Recognition of YabP by a nanobody

The chosen site on YabP, a sporulation protein of the Bacillota, consists largely of strands and loops in which hydrophobic side chains lie among charged ones. A binder must cover the former without stranding the latter, while finding partners for exposed backbone groups. All structures here were computed, and every effect on binding is a prediction drawn from those models.

Target: MEEKRPVSARPHQLTARGRRSASVTGVKDVLSFDEQEVMLETELGLLQVKGQEMKVKRVALESGEVDMEGQIDSLVYSDAGHYRKSGESFLKRMLK

Starting nanobody: DVQLVESGGGLVQAGGSLRLSCAASGFTFSGDIMYWGRQAPGKGREWVSGISRSGSFTAYASSVKGRFTISRDNAKNTLYLQMNNLKPEDTALYYCVKRVLLYDSDGNLIGIKDYWGQGTQVTVSS

In silico complex, binder last:
């Protein structure tokens, strides 16, 4: 459902510190999360962060920012063009 | 048909509490990530809180962390938002949202679809 907010003042950046935290800008949406994985849609593609004891510390999608913690094992980009995002406006929510 | 029906909104004084509920039907509730969104008068929609399929993992917008608690009861097909220490800036129409992730047989994400309820109004007076 995220209202489309263009990357306003911040291009995409990923900063990982000590394999214990990551800060991400240019985030369009938080696609999924659990203790082992956070998946984000960014302006430069899908970002999958895998690890242990993953937590999402902060979500500010109006400015495209997400902070997370955990024991980070991998950070992997893939192309966003491999999936379709179909959502509904208020007008369509009752039809589906 | 997917249906999401929010309830529990109302008028409350600052510092007060409300508990929102979202009754879900027409799908297997436990199979979906759920979240709450809200829309204040004259503003765009804001992501508020999300919860994993099992309920074991939660995340919160910084504006509500520490005050709001998301939970789910998969046996009752119900999503909850406990809102404590409410502030006038929490005034909004609150929506229950179902997110469906679609994968191919190789495990690649191939689609995302969001379904929205009609919302329940929360008004916090100063």
């Amino acid at each position: 459902m995220e209202e489309k907010r263009p990357v306003s003042a911040r291009p995409h950046q990923l900063t990982a510190r000590g394999r214990r935290s990551a800060s991400v800008t240019g985030v369009k949406d938080v696609l999924s999360f659990d203790e082992q994985e956070v998946m984000l849609e960014t302006e430069l593609g899908l970002l999958q962060v895998k690890g242990q004891e993953m937590k999402v510390k902060r979500v500010a999608l109006e400015s495209g920012e997400v902070d997370m913690e955990g024991q980070i094992d991998s950070l992997v980009y893939s192309d966003a063009g491999h999936y379709r995002k179909s959502g509904e406006s208020f007008l369509k929510r009752m039809l589906k | 048909d997917v249906q999401l029906v929010e309830s529990g909104g109302g008028l409350v004084q600052a510092g007060g509490s409300l508990r929102l509920s979202c009754a879900a039907s027409g799908f297997t509730f436990s199979g979906d990530i759920m979240y709450w969104g809200r829309q204040a008068p004259g503003k765009g929609r804001e992501w508020v809180s999300g919860i994993s399929r099992s309920g074991s993992f939660t995340a919160y917008a910084s504006s509500v962390k520490g005050r709001f608690t998301i939970s789910r009861d998969n046996a009752k097909n119900t999503l909850y938002l406990q809102m404590n220490n409410l502030k006038p800036e929490d005034t909004a129409l609150y929506y229950c949202v179902k997110r469906v992730l679609l994968y191919d047989s190789d495990g690649n994400l191939i689609g995302i679809k969001d379904y929205w309820g009609q919302g329940t109004q929360v008004t916090v007076s100063s």

Numbering is sequential along each chain, not by antibody convention, and all mutations are in the nanobody. The starting design served as the first running best.

1. Ser52→Thr/Phe57→Ser/Gly111→Trp altered CDR2 and CDR3. Ser52 had grazed target Phe33, Phe57 had covered target Phe33, Asp34, Glu35, Met54 and Lys55, and Gly111 had lain near target Tyr83 and Arg84. The variant was predicted to bind far better and became the running best. Thr52 rested against target Phe33 and Asp34, and framework Trp47 reached target Val30, while Ser57 and Trp111 made only light contact. No single mutation could be credited from this step.

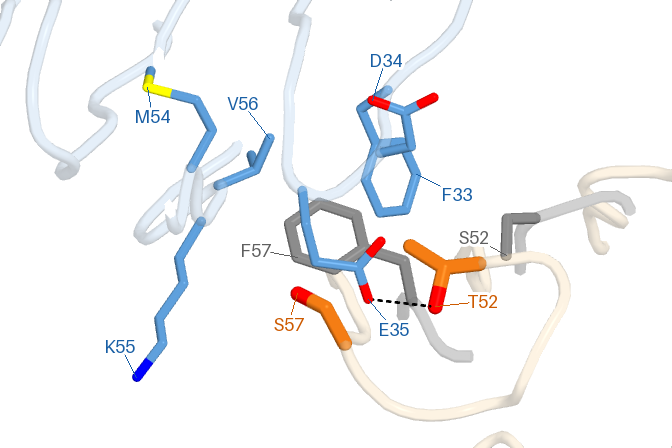
Phe57→Ser and Ser52→Thr near target Phe33, Asp34 and Glu35, with old side chains gray, new ones orange and target residues blue. Each close-up shows one of several predicted models, with close polar atoms joined by dashes; the text goes by what most predictions agree on, which may be fewer bonds.

2. Leu101→Phe changed a CDR3 residue that had only brushed target Leu31 and Ser32. Predicted affinity was higher, and the mutation was kept. The ring lay against both residues and target Met39, probably filling space that leucine had left open. Elsewhere, Arg45 met target Glu88 and Trp111 met target Ser86.

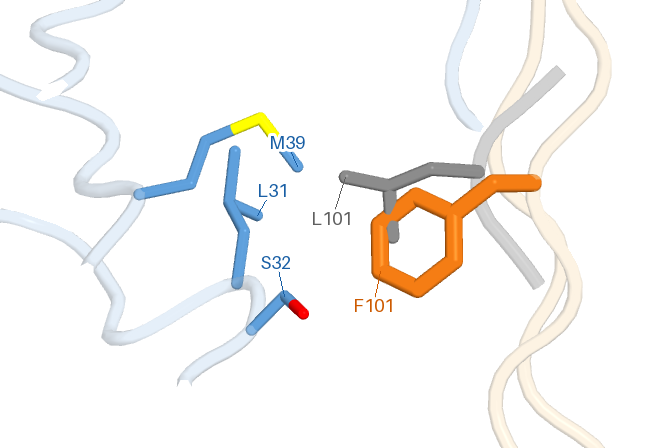
Leu101→Phe with target Leu31, Ser32 and Met39.

3. Arg53→Pro replaced a CDR2 residue in marginal contact with target Asp34. It was predicted to weaken binding greatly and was discarded. No reliable docking arrangement emerged. Proline may have distorted the loop, and it also removed a positive charge near the aspartate.

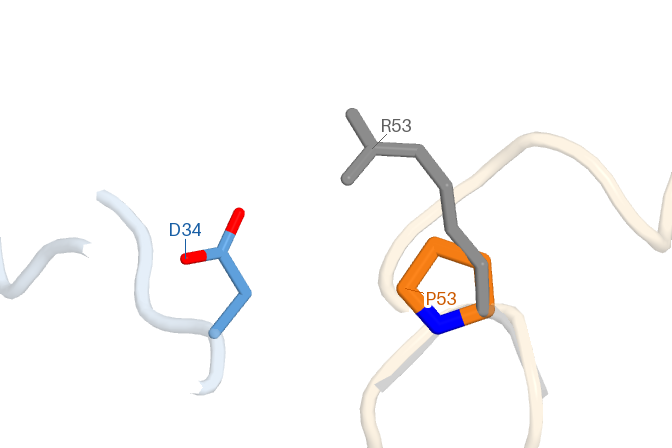
Arg53→Pro, laid onto the earlier pose beside target Asp34.

4. Thr58→Tyr/Leu109→Tyr/Ile112→Leu came next. Thr58 had skimmed target Phe33 and Val56, and Leu109 had leaned on target Tyr83. Ile112 had nestled among target Leu31, Tyr83 and Lys85, its backbone hydrogen-bonded to target Arg84 and Ser86. The variant was predicted to bind more weakly and was dropped. The nanobody shifted, and although Tyr109 reached target Leu46, Leu112 lost the close packing and backbone bonds. Leucine, lacking a β-branch, may have suited this strand-like pairing less well, but its effect was not isolated.

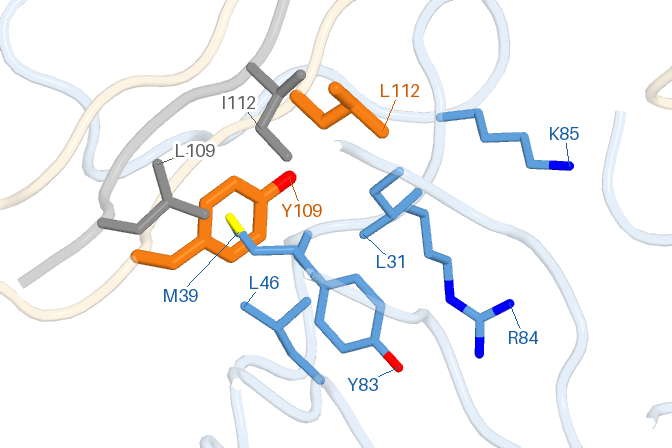
Ile112→Leu and Leu109→Tyr with target Leu31, Leu46, Tyr83, Arg84 and Lys85.

5. Arg99→Trp exchanged a CDR3 residue that had formed a salt bridge with target Asp29, hydrogen-bonded to the backbone of target Val30 and Leu31, and touched target Leu31 and Phe90. The change was predicted to destabilize the complex severely and was not kept. Tryptophan retained only the Leu31 packing, and Ile110 lost its backbone bond to target Arg84. Arginine's polar bonds apparently outweighed the cost of lying near target Lys85.

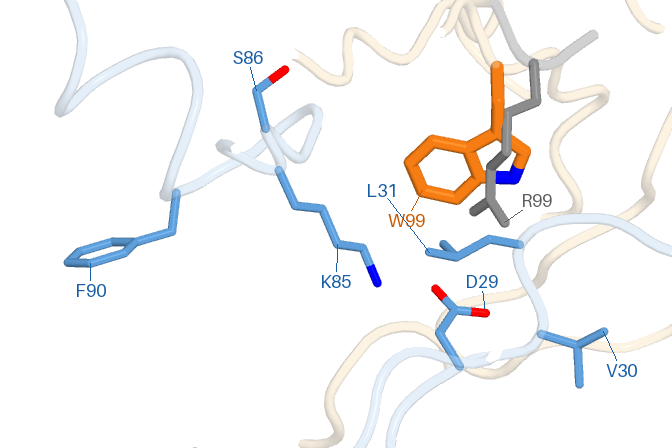
Arg99→Trp with target Asp29, Val30, Leu31, Lys85 and Phe90.

6. Trp111→Gly removed a side chain that by now lay against target Arg84 and Ser86 and hydrogen-bonded to the latter. This reversion was predicted to bind worse, so tryptophan stayed. Glycine scarcely reached the target, and the pose moved. The indole, offering both a broad face and a hydrogen-bond donor, probably helped hold CDR3 in place.

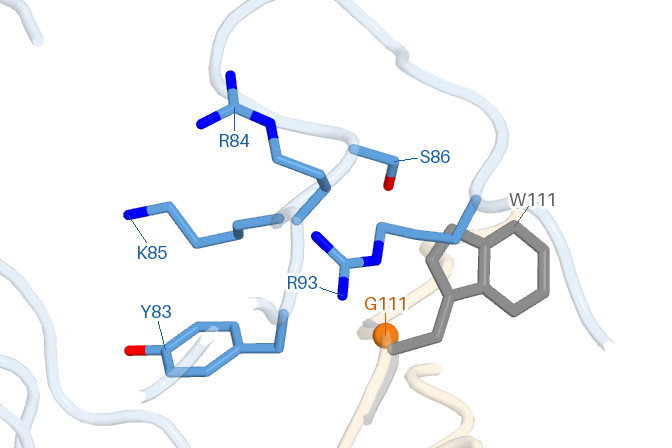
Trp111→Gly with target Tyr83, Arg84 and Ser86.

7. Ala59→Asp altered a CDR2 residue seated against target Phe33 and Val56. Predicted affinity was far lower, and alanine was retained. The model gave no dependable pose, plausibly because a carboxylate is costly to bury against two hydrophobic side chains.

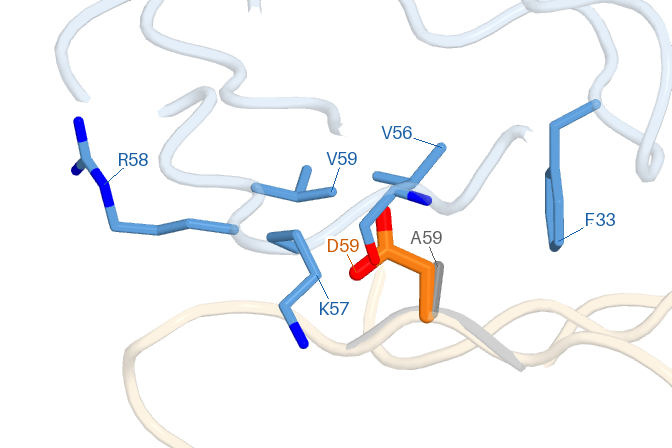
Ala59→Asp, laid onto the earlier pose near target Phe33 and Val56.

8. In Thr52→Glu/Ser57→Trp/Ile112→Thr, the outgoing Thr52 had contacted target Phe33 and Asp34, Ser57 had grazed target Phe33, Met54 and Lys55, and Ile112 had held its place among target Leu31, Tyr83 and Lys85. Predicted affinity was essentially unchanged, and the running best stood. Glu52 touched the same residues, and Trp57 hydrogen-bonded to target Glu35. Thr112, β-branched like isoleucine, kept the backbone pairing and hydrogen-bonded to target Tyr83, but gave up packing on target Leu31 and Lys85. Gains and losses may have canceled.

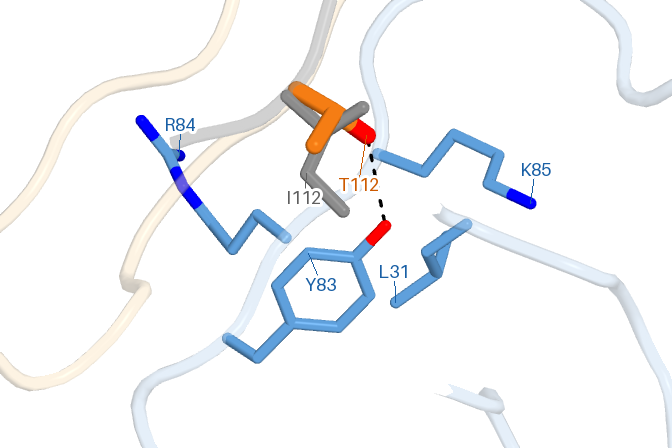
Ile112→Thr with target Leu31, Tyr83, Arg84 and Lys85.

9. Gly50→Asp/Ser56→Leu/Ser57→Phe enlarged CDR2 residues that had only light contacts: Gly50 with target Phe33, Ser56 with target Glu35, and Ser57 with target Phe33, Met54 and Lys55. The set was predicted to bind far worse and was rejected. No convincing complex formed. Since the starting design had docked with Phe57, suspicion fell more on the other mutations, particularly the charge beside target Phe33.

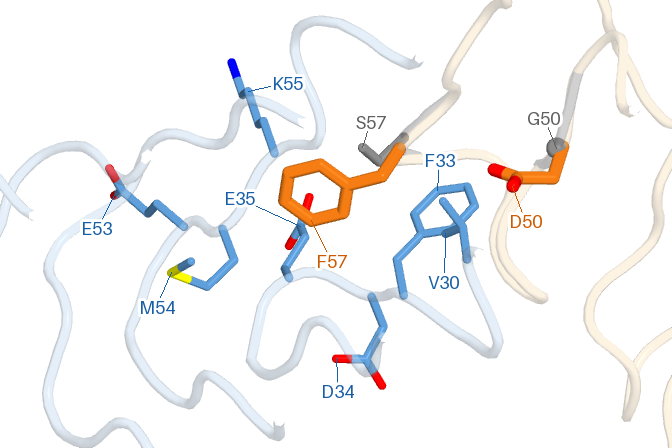
Ser57→Phe and Gly50→Asp, laid onto the earlier pose near target Phe33, Glu35, Met54 and Lys55.

10. Tyr35→Lys/Gly50→Tyr/Tyr103→Glu spanned the CDRs. Tyr35 had hydrogen-bonded to the backbone of target Leu31 and lain against target Phe90, while Gly50 and Tyr103 had skimmed target Phe33 and Met39, respectively. Together the mutations were predicted to weaken binding sharply, and none was kept. The pose was too uncertain to interpret. New charges near hydrophobic groups, or crowding at position 50, could each have been responsible.

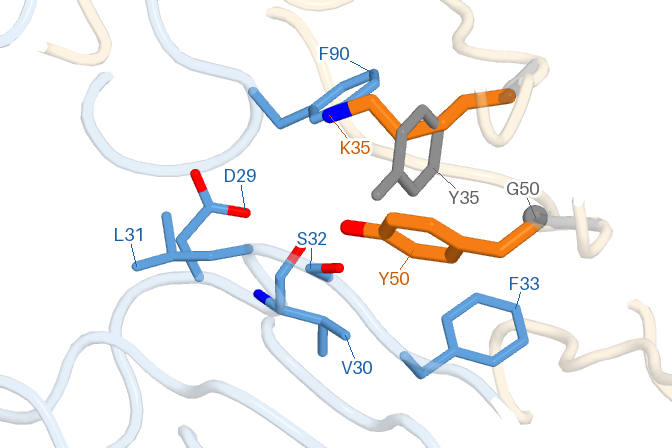
Gly50→Tyr and Tyr35→Lys, laid onto the earlier pose near target Leu31, Phe33 and Phe90.

11. Phe101→Val shrank the side chain covering target Leu31, Ser32 and Met39. The variant was predicted to bind much more weakly and was set aside. Valine made only glancing contact with the first two and missed the methionine, suggesting that hydrophobicity without reach was insufficient.

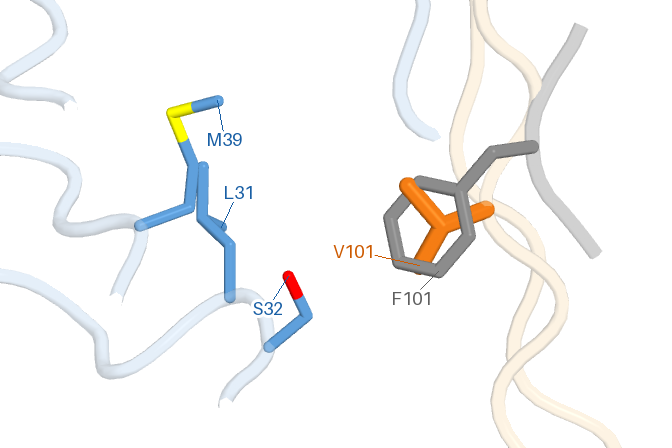
Phe101→Val with target Leu31, Ser32 and Met39.

12. Phe101→Arg put a long, charged side chain where the ring had met target Leu31, Ser32 and Met39. Predicted affinity was much lower, and phenylalanine remained. Arginine gained a hydrogen bond to target Ser32 and a salt bridge with target Glu37, but lost the leucine and methionine contacts. Polar bonds, which must compete with water, seemingly could not replace that nonpolar cover.

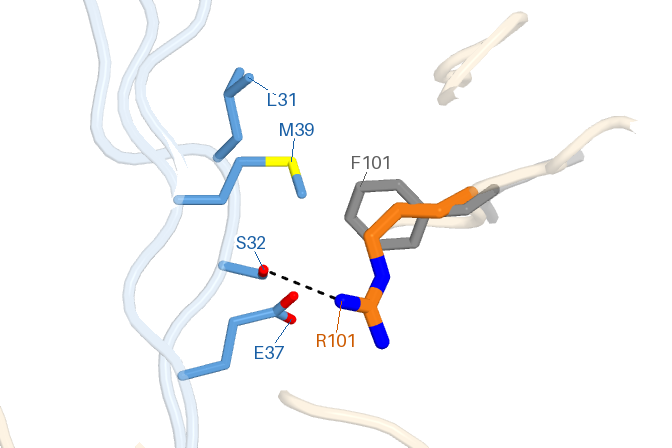
Phe101→Arg with target Leu31, Ser32, Glu37 and Met39.

13. Thr52→Ser took a methyl group from the residue resting on target Phe33 and Asp34. This return to the starting residue was predicted to strengthen binding and gave a new running best. Ser52 kept the Asp34 contact, Ser57 settled against both target residues, and Tyr35 gained a hydrogen bond to the backbone of target Val30. The smaller side chain perhaps let its neighbors seat more closely.

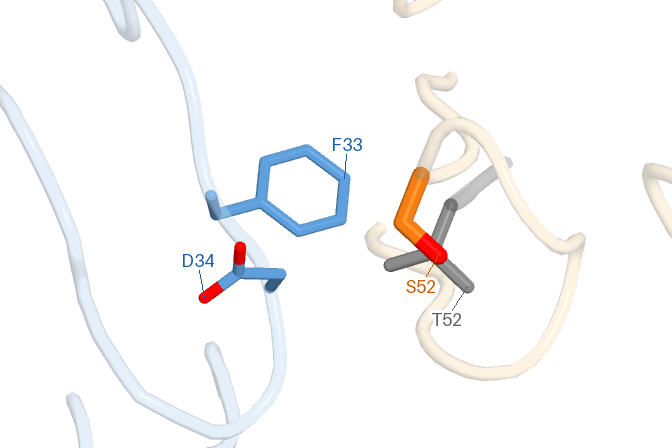
Thr52→Ser with target Phe33 and Asp34.

14. Ser52→Phe introduced a ring where serine had touched target Asp34. It was predicted to destabilize the complex greatly and was not adopted. Phenylalanine still contacted the aspartate, but Asp114 lost its backbone bond to target Ser86. A bulky nonpolar group may have suited this acidic spot poorly, although the local contacts did not explain the distant loss.

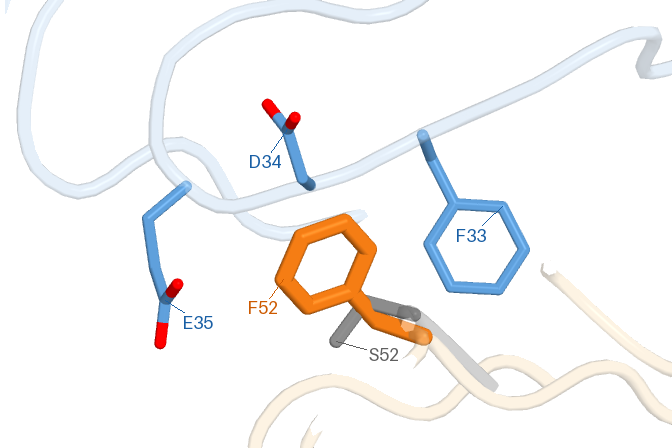
Ser52→Phe with target Phe33, Asp34 and Glu35.

15. Tyr103→His changed a CDR3 residue at the fringe of target Met39. The variant was predicted to bind far worse, so tyrosine stayed. Histidine found no stable partner, the nanobody shifted, and Phe101 lost contact with target Ser32. Tyrosine's slight contact hardly accounted for this; it may instead have supported the loop's shape.

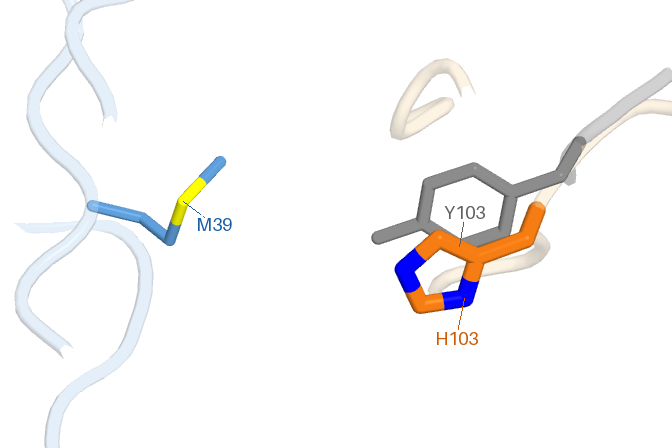
Tyr103→His with target Met39.

16. Gly50→Ser/Ile51→Arg/Ser52→Asp rewrote a stretch in which Gly50 and Ile51 had brushed target Phe33 and Ser52 had met target Asp34. Predicted affinity was far lower, and the running best was unchanged. No trustworthy pose was found. Repulsion between Asp52 and target Asp34 was possible, but Glu52 had been accommodated in step 8, so the other mutations may have mattered as much.

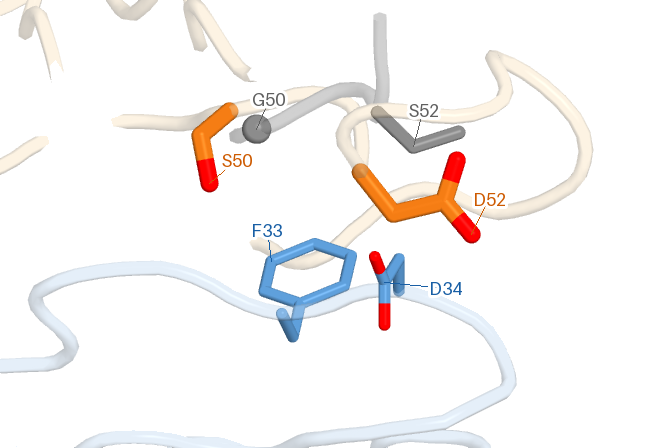
Ser52→Asp and Gly50→Ser with target Phe33 and Asp34.

17. Gly50→Asn added a side chain where glycine had just reached target Phe33. It was predicted to bind far more weakly and was discarded. As with every replacement of Gly50, no credible pose resulted. Here the mutation stood alone, suggesting that the position had little room for a side chain.

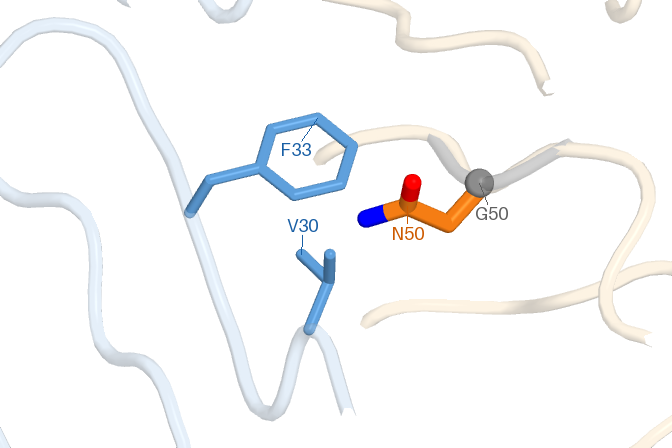
Gly50→Asn, laid onto the earlier pose near target Val30 and Phe33.

The best design overall came from step 13. It carried Phe57→Ser/Leu101→Phe/Gly111→Trp and was predicted to bind far better than the start, with a confidently modeled interface.

Final nanobody: DVQLVESGGGLVQAGGSLRLSCAASGFTFSGDIMYWGRQAPGKGREWVSGISRSGSSTAYASSVKGRFTISRDNAKNTLYLQMNNLKPEDTALYYCVKRVFLYDSDGNLIWIKDYWGQGTQVTVSS

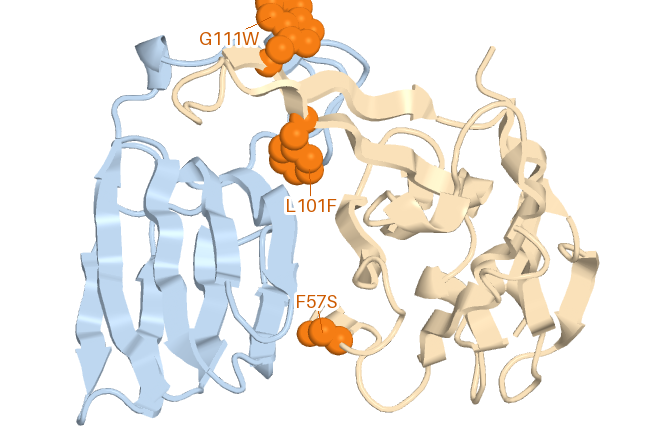
The final complex, with the target pale blue, the nanobody pale orange and side chains that differ from the start shown as orange spheres.

The predictions favored a binder that gripped two target segments. Along target Asp29 to Asp34, they favored arginine at binder position 99 for its salt bridge and backbone bonds, and an aromatic ring at 101 spanning target Leu31, Ser32 and Met39. Binder Tyr35 added backbone hydrogen bonds, and Trp47 covered target Val30, Val59, Leu61 and Phe90. Along target Tyr83 to Ser86, the favored design paired backbones through binder Ile110, Ile112 and Asp114, with tryptophan at 111 and possibly a need for β-branching at 112.

Near target Phe33 and Asp34, the models preferred small binder residues: glycine at 50, serine at 52 and alanine at 59. Ser57 was retained but never tested alone. They disfavored charge against hydrophobic patches, proline at 53, a ring at 52, and changes to lightly touching residues such as Gly50 and Tyr103, whose importance their contacts understated.